Client: The target is an OB domain-containing protein from a marine sediment metagenome.

Target sequence: MVYQEVNPTTWTYEKEGDFVEGILIRVQSDIGINKAMLYTIETLEGVKDVWGATILDDRMALINVGDKIKITYKGKAKEAKKGKNPAKIFKVEVDKEPIPSTADQ

Starting minibinder: SEAIQEGLAQFSPLTQKYLAEYLEQLSPEQFEENVERSTSRRMLYFMIYYYQQKAKKGGKKNKKEYKRYIKLAKKKLKELQ

Here is the predicted structure of the unmutated complex.
Amino acid sequence: MVYQEVNPTTWTYEKEGDFVEGILIRVQSDIGINKAMLYTIETLEGVKDVWGATILDDRMALINVGDKIKITYKGKAKEAKKGKNPAKIFKVEVDKEPIPSTADQ
Amino acid sequence: SEAIQEGLAQFSPLTQKYLAEYLEQLSPEQFEENVERSTSRRMLYFMIYYYQQKAKKGGKKNKKEYKRYIKLAKKKLKELQ
Repeated sequence: MVYQEVNPTTWTYEKEGDFVEGILIRVQSDIGINKAMLYTIETLEGVKDVWGATILDDRMALINVGDKIKITYKGKAKEAKKGKNPAKIFKVEVDKEPIPSTADQ
Repeated sequence: SEAIQEGLAQFSPLTQKYLAEYLEQLSPEQFEENVERSTSRRMLYFMIYYYQQKAKKGGKKNKKEYKRYIKLAKKKLKELQ
């Protein structure tokens, strides 16, 4: 049997340094009751869905579908403003040289 | 053409399906904006390949539009050099 079902799973993170890496293949807006962004990434381990967050969305606005990216969780802000949940911090990196054999050294 | 094939080989069949669905949803204006903002040669090669196939297989009704998209993507590739 050579066929297997391929379903997206949600990327989850717990500690600083947890990451997801791959090709951004879909961006959806206004998803769910929170009207959040949903980013779909093809990784070596399968297709991952990544829920948006304020800082992540600001970073992802510079990313195009088809880009190879790495999203790293950097933890939460130390203190939230009066009664708010601490912001989740993310780093987003993009591979600007997508064809390695023709890249400058 | 060989550079295009090498670029396409970096996308899995599943990824190519998702990217094709993404391109199918774009209006002409959205496509033009996507190309203008592009920094990924890999994606531009996929766009060229995709619309070349559409122009060959889709009959004549959108052939000129597809050729215009190919020209736009190729122009952007030269700008990224």

Every structure and binding outcome here is a prediction from modeled complexes, not a measurement.

Is binding enhanced by changing the binder's Glu6 to Ala and Gly7 to Ala?

Consultant: No, predicted binding is essentially unaltered. Neither helix 1 residue has a steady contact beforehand, and the alanines only graze target Ile99, apparently too lightly to matter. The starting design remains the reference, the best so far, on which each mutant is built.

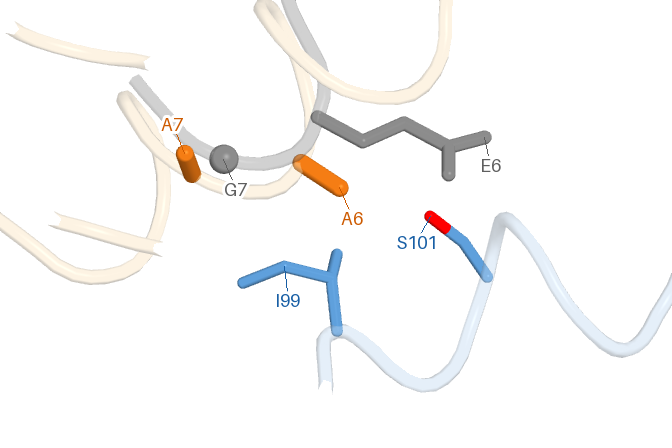
Glu6 to Ala and Gly7 to Ala near target Ile99 and Ser101, with old side chains gray, new ones orange and target residues blue. The close-ups each come from a single predicted structure, whose polar contacts are dashed; only those that persist from model to model count as bonds in the text.

Client: Does Tyr45 to Ala cost us anything?

Consultant: Yes, predicted binding weakens. Tyr45, in helix 4, rests against target Ile99, and the mutant has no reliable pose. A methyl group probably cannot cover that hydrophobic side chain as the ring does.

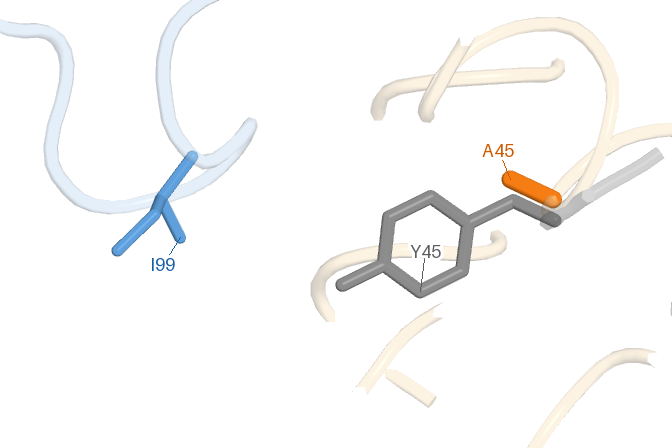
Tyr45 to Ala beside target Ile99.

Client: If we swap Arg42 to Lys, does the binder hold on any differently?

Consultant: Yes, it is predicted to lose hold. Arg42, in helix 4, forms a salt bridge with target Asp95. Lysine keeps the charge, yet its complex is uncertain, suggesting that arginine's reach or its forked hydrogen-bonding tip matters too.

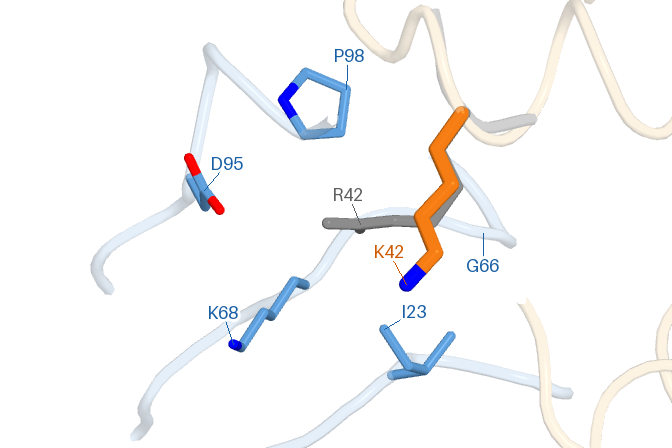
Arg42 to Lys, overlaid on the reference pose, near target Lys68, Asp95 and Pro98.

Client: Would Tyr45 to Arg likely compromise the hold?

Consultant: Yes, the predicted hold is weaker, with no dependable placement. Since both arginine and alanine fall short, target Ile99 seems to favor a broad, uncharged ring over mere length.

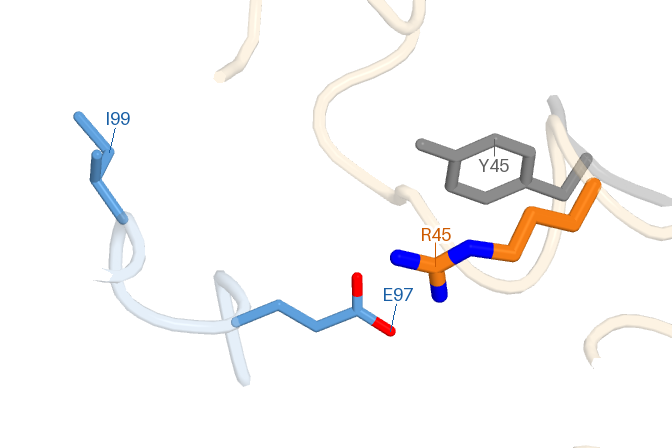
Tyr45 to Arg near target Glu97 and Ile99.

Client: Tell me plainly whether Tyr18 to Phe helps or harms.

Consultant: Neither, really, in the predictions. Both rings lie against target Ile25 and Arg26 from helix 2, so the hydroxyl looks dispensable. The reference keeps Tyr18.

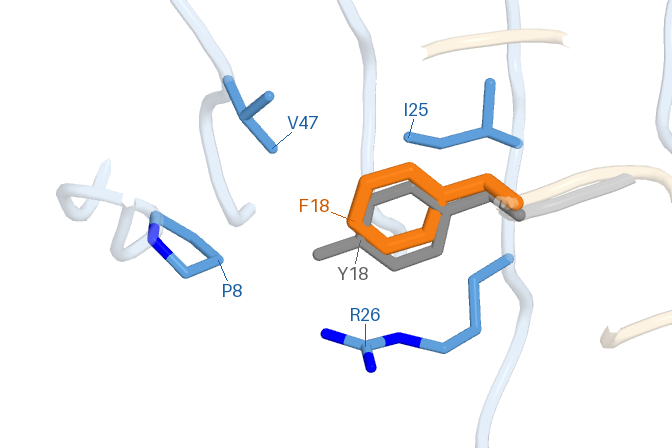
Tyr18 to Phe beside target Ile25 and Arg26.

Client: Is binding enhanced by Arg41 to Tyr with Arg42 to Glu?

Consultant: No, it is predicted to diminish, and the binder's position becomes unclear. In the reference, Arg41 of helix 4 leans on target Pro98 and Ile99. Glu42 would face target Asp95 with a like charge, a plausible penalty, though the two effects cannot be separated.

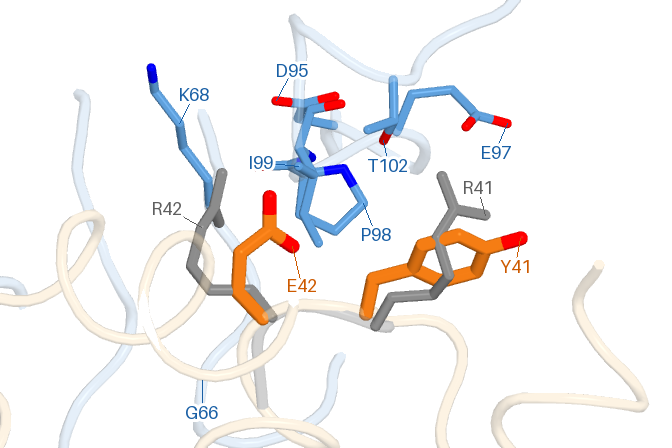
Arg41 to Tyr and Arg42 to Glu, overlaid on the reference pose, near target Asp95, Pro98 and Ile99.

Client: Do Tyr18 to Glu, Arg42 to Ile, Met43 to Asp and Tyr45 to Met together cost us anything?

Consultant: Yes, computed binding drops, and no convincing arrangement emerges. The mutant gives up two contacting rings and the salt bridge, and puts a charge where Met43 meets target Gly66. Any of these could contribute.

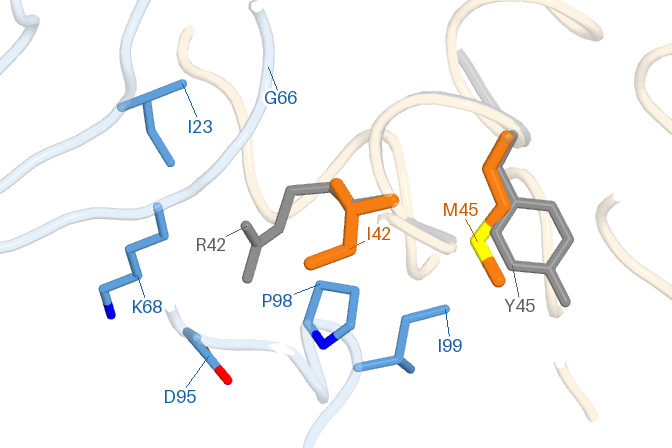
Arg42 to Ile and Tyr45 to Met, overlaid on the reference pose, near target Asp95 and Ile99.

Client: If we swap Ser40 to Leu, does the hold change?

Consultant: Yes, the modeled hold loosens. Ser40, in the loop before helix 4, only brushes target Gly66 and Asp67, yet the mutant lacks a clear pose. Those slight contacts don't explain it; leucine may crowd the site or disturb the loop.

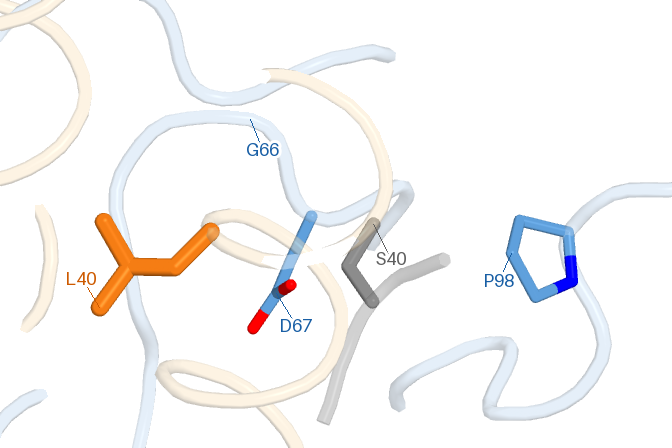
Ser40 to Leu, overlaid on the reference pose, near target Gly66 and Asp67.

Client: Would Tyr18 to Met likely compromise the hold?

Consultant: Yes, that is the prediction, and the docking is uncertain. Phenylalanine is tolerated here, so target Ile25 and Arg26 probably suit a flat, rigid ring better than a flexible hydrophobic chain.

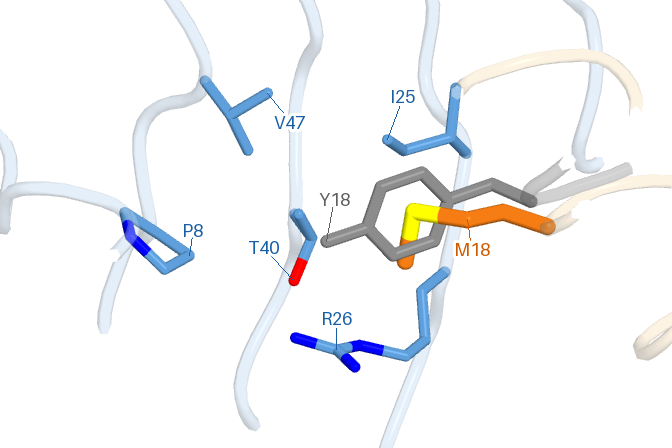
Tyr18 to Met near target Ile25 and Arg26.

Client: Plainly, does combining Ser12 to Lys, Tyr18 to Phe, Arg37 to Tyr and Met43 to Tyr help or harm?

Consultant: It harms predicted binding and leaves the pose unresolved. Phe18 alone is neutral, so suspicion falls on the others. In the reference, loop residue Ser12 hydrogen-bonds to target Glu42, Arg37 in helix 3 makes a backbone hydrogen bond with target Asn64, and Met43 covers target Gly66. Bulkier replacements may not fit.

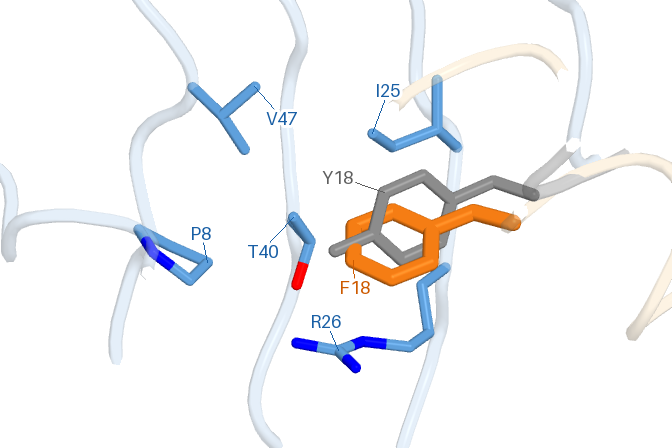
Tyr18 to Phe near target Pro8, Ile25 and Arg26.

Client: Is binding enhanced by Tyr18 to Phe, Tyr22 to His, Asn34 to Glu and Gln52 to Glu?

Consultant: Yes, predicted binding is enhanced, and all four enter the reference. Phe18 retains target Ile25 and Arg26, while His22 in helix 2 meets target Val65 as tyrosine does. Glu34 in helix 3 newly skims target Asn64 and Val65; position 52 in helix 4 has no steady contact either way. These modest changes don't reveal the source of the gain.

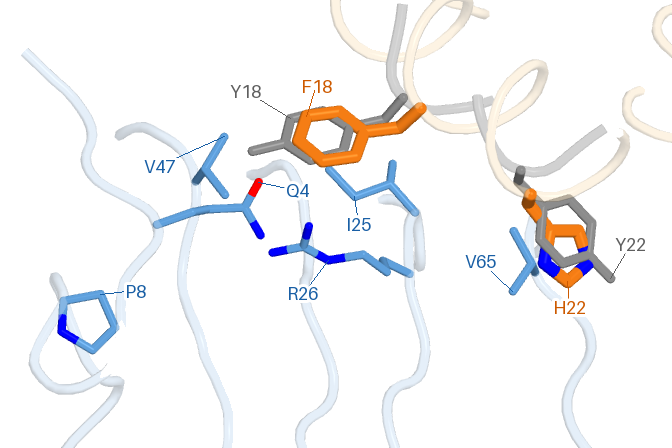
Tyr18 to Phe and Tyr22 to His near target Ile25, Arg26 and Val65.

Client: Do Ser12 to Arg and Leu19 to Ser cost us anything?

Consultant: Yes, a great deal of predicted binding, with no trustworthy pose. Leu19, in helix 2, lightly touches target Leu24, Ile25, Val65 and Gly66, and serine may leave that mostly nonpolar patch uncovered. Arg12 could in principle pair with target Glu42, but may be too large for serine's place.

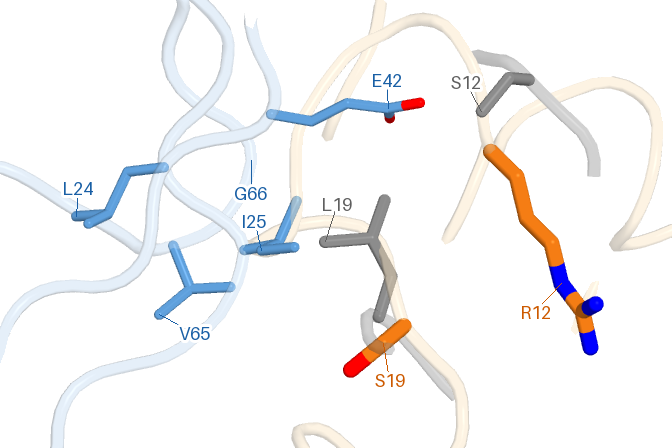
Leu19 to Ser and Ser12 to Arg, overlaid on the reference pose, near target Ile25, Glu42 and Val65.

Client: If we swap in Glu6 to Arg, Leu19 to His, His22 to Ala and Arg41 to Pro, is the hold any different?

Consultant: Yes, it is predicted to be far weaker, and the binder has no well-defined position. Glu6 only grazes target Ile99, but Leu19 and His22 both border target Val65, and Arg41 meets target Pro98. Losing cover around the valine is one possible cause; proline may also distort helix 4.

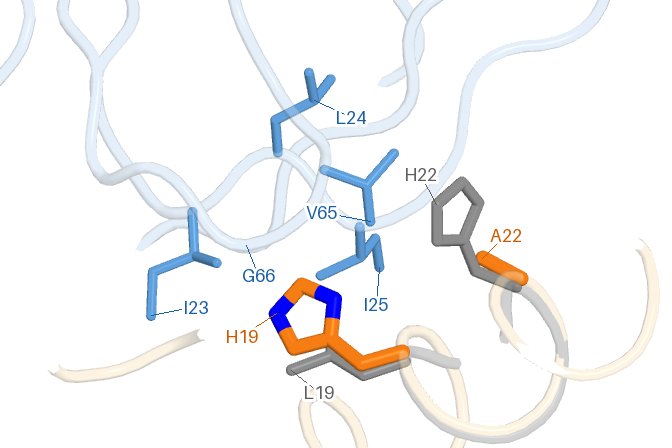
Leu19 to His and His22 to Ala, overlaid on the reference pose, near target Ile25 and Val65.

Client: Would Leu14 to Glu, Phe18 to Arg, Thr39 to Ile and Arg41 to Lys likely compromise the hold?

Consultant: Yes, the computed hold weakens, despite new salt bridges. Arg18 keeps target Ile25 and trades target Arg26 for a bridge to target Glu42, while Lys41 leaves target Pro98 to pair with target Glu97. Loop residue 39 shifts from light contact with target Asn64 and Lys96 to lie against target Leu62.

Meanwhile, Glu14 loses leucine's faint contacts with target Glu42 and Val47, binder Thr15 leaves target Ile25, and binder Arg42 nears the like-charged target Lys68. The new pairings seemingly cannot offset the lost packing and repulsion.

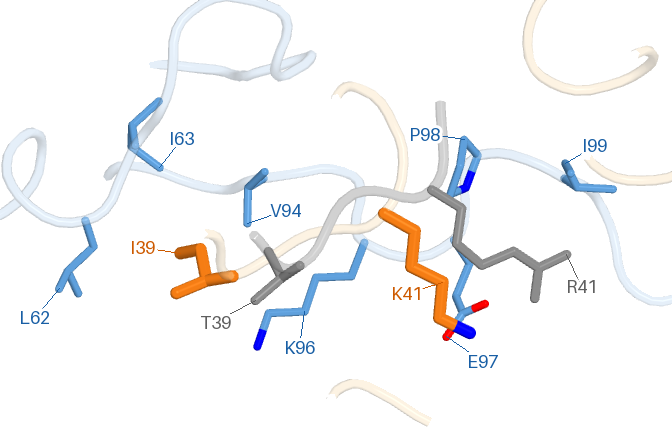
Arg41 to Lys and Thr39 to Ile near target Leu62, Lys96, Glu97 and Pro98.

Client: Tell me plainly whether Glu6 to Lys, Gln10 to Tyr, Arg37 to Gln and Arg42 to Glu help or harm.

Consultant: Together they harm predicted binding, and the complex is poorly defined. In this reference, Gln10 of helix 1 hydrogen-bonds to the backbone of target Pro98, and Arg37 to target Asn64. Arg42 bridges to target Asp95, bonds to the backbone of target Glu97 and touches target Pro98. Disrupting that polar network probably matters more than changing peripheral Glu6.

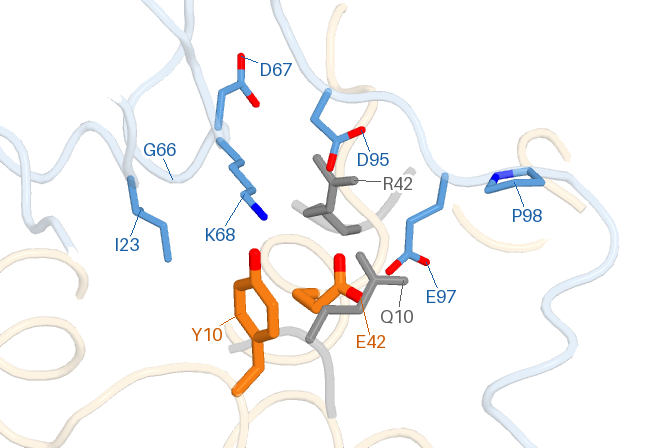
Arg42 to Glu and Gln10 to Tyr near target Asp95, Glu97 and Pro98.

Client: Is binding enhanced by Phe18 to Met with Arg42 to Gln?

Consultant: No, modeled binding is diminished, with the placement in doubt. Methionine removes the ring from target Ile25 and Arg26, and neutral glutamine cannot form a salt bridge with target Asp95. Both echo earlier single substitutions, so both may contribute.

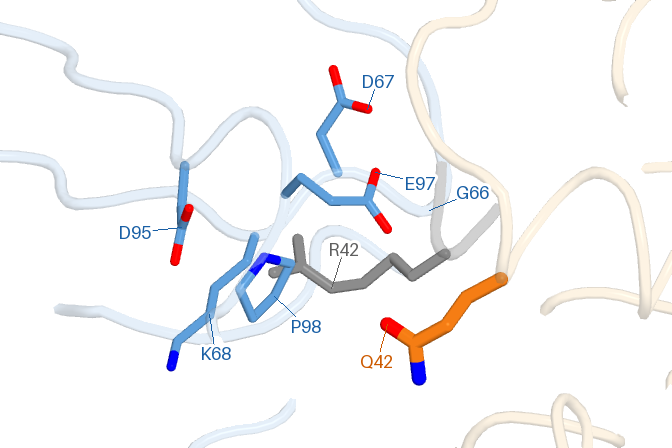
Arg42 to Gln near target Asp95, Glu97 and Pro98.

Client: Does Thr39 to Val cost us anything?

Consultant: No, it gains predicted binding and becomes the reference. Threonine only skims target Asn64 and Lys96, whereas valine nestles against target Val94 and Lys96. Exchanging a hydroxyl for a methyl at similar size likely suits that valine and the lysine's hydrocarbon stem. The larger isoleucine sits differently, though in a mutant with other changes.

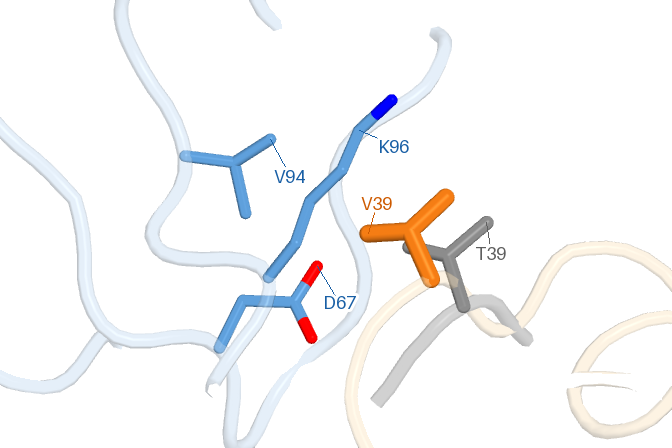
Thr39 to Val beside target Val94 and Lys96.

Client: If we swap Thr15 to Ala and Arg41 to Gly, does the binder hold on differently?

Consultant: Yes, it is predicted to hold on far better, and both join the reference. Thr15, in helix 2, contacts target Ile25 and hydrogen-bonds to target Glu42; alanine just brushes them. Position 41 goes from resting on target Pro98 to grazing target Ile99. Elsewhere, binder Phe11 gains contact with target Gly66, and Tyr45 settles against target Ile99. Less bulk may let the binder seat better, but neither substitution can take sole credit.

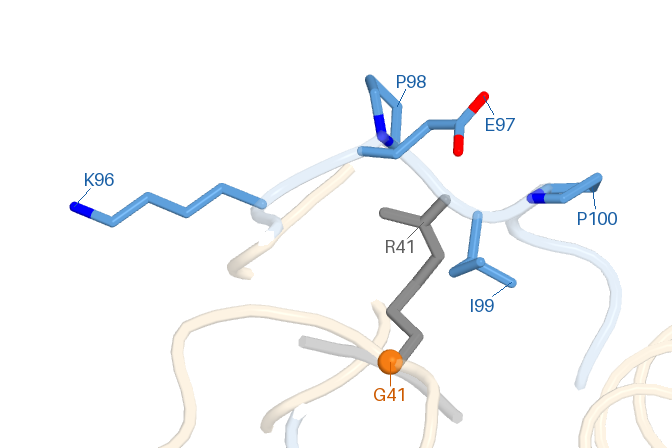
Arg41 to Gly near target Pro98 and Ile99.

Client: Would His22 to Tyr with Gly41 to Leu likely compromise the hold?

Consultant: Yes, severely, according to the predictions. Tyr22 still meets target Val65, and Leu41 reaches target Pro98. However, binder Leu19 loses target Val65, and Glu34 loses its packing and backbone hydrogen bond with target Asn64. Either larger side chain might prop the surfaces apart.

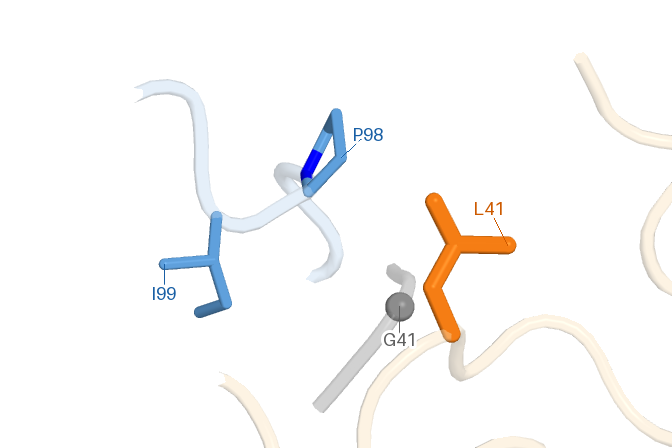
Gly41 to Leu near target Pro98 and Ile99.

Client: Which design is best overall, and what does this target want?

Consultant: The best carries Thr15 to Ala, Tyr18 to Phe, Tyr22 to His, Asn34 to Glu, Thr39 to Val, Arg41 to Gly and Gln52 to Glu. Its predicted binding is far better than the starting design's, and its interface is modeled with confidence.

Final sequence: SEAIQEGLAQFSPLAQKFLAEHLEQLSPEQFEEEVERSVSGRMLYFMIYYYEQKAKKGGKKNKKEYKRYIKLAKKKLKELQ

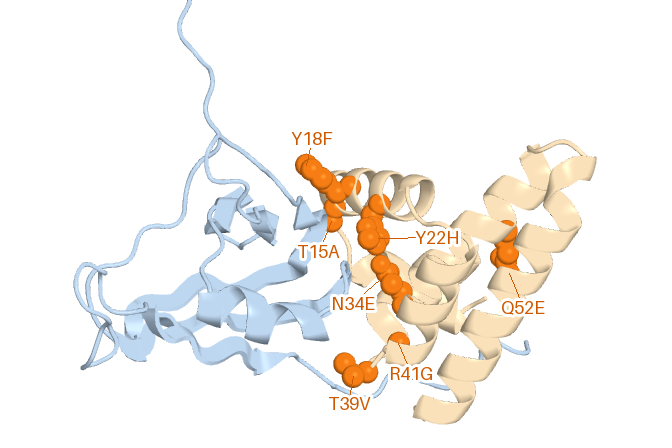
The final complex, with the target pale blue, the binder pale orange and side chains that differ from the start as orange spheres.

Consultant: The predictions favor an aromatic ring at binder position 18 for target Ile25 and Arg26, arginine at 42 for target Asp95, tyrosine at 45 for target Ile99, and valine at 39 for target Val94 and Lys96. Single substitutions support each of these.

With less direct evidence, they favor Phe11 and Met43 around target Gly66, Leu19 and His22 at target Val65, Ser12 bonding to target Glu42, and Glu34 and Arg37 bonding to target Asn64. Small residues at 15 and 41 do well as a pair.

They disfavor replacing Arg42, even with lysine, removing the rings at 18 or 45, putting leucine at 40, and enlarging 22 and 41 together. Close-fitting nonpolar contact around a few well-placed polar bonds appears to suit this target better than extra bulk or extra salt bridges.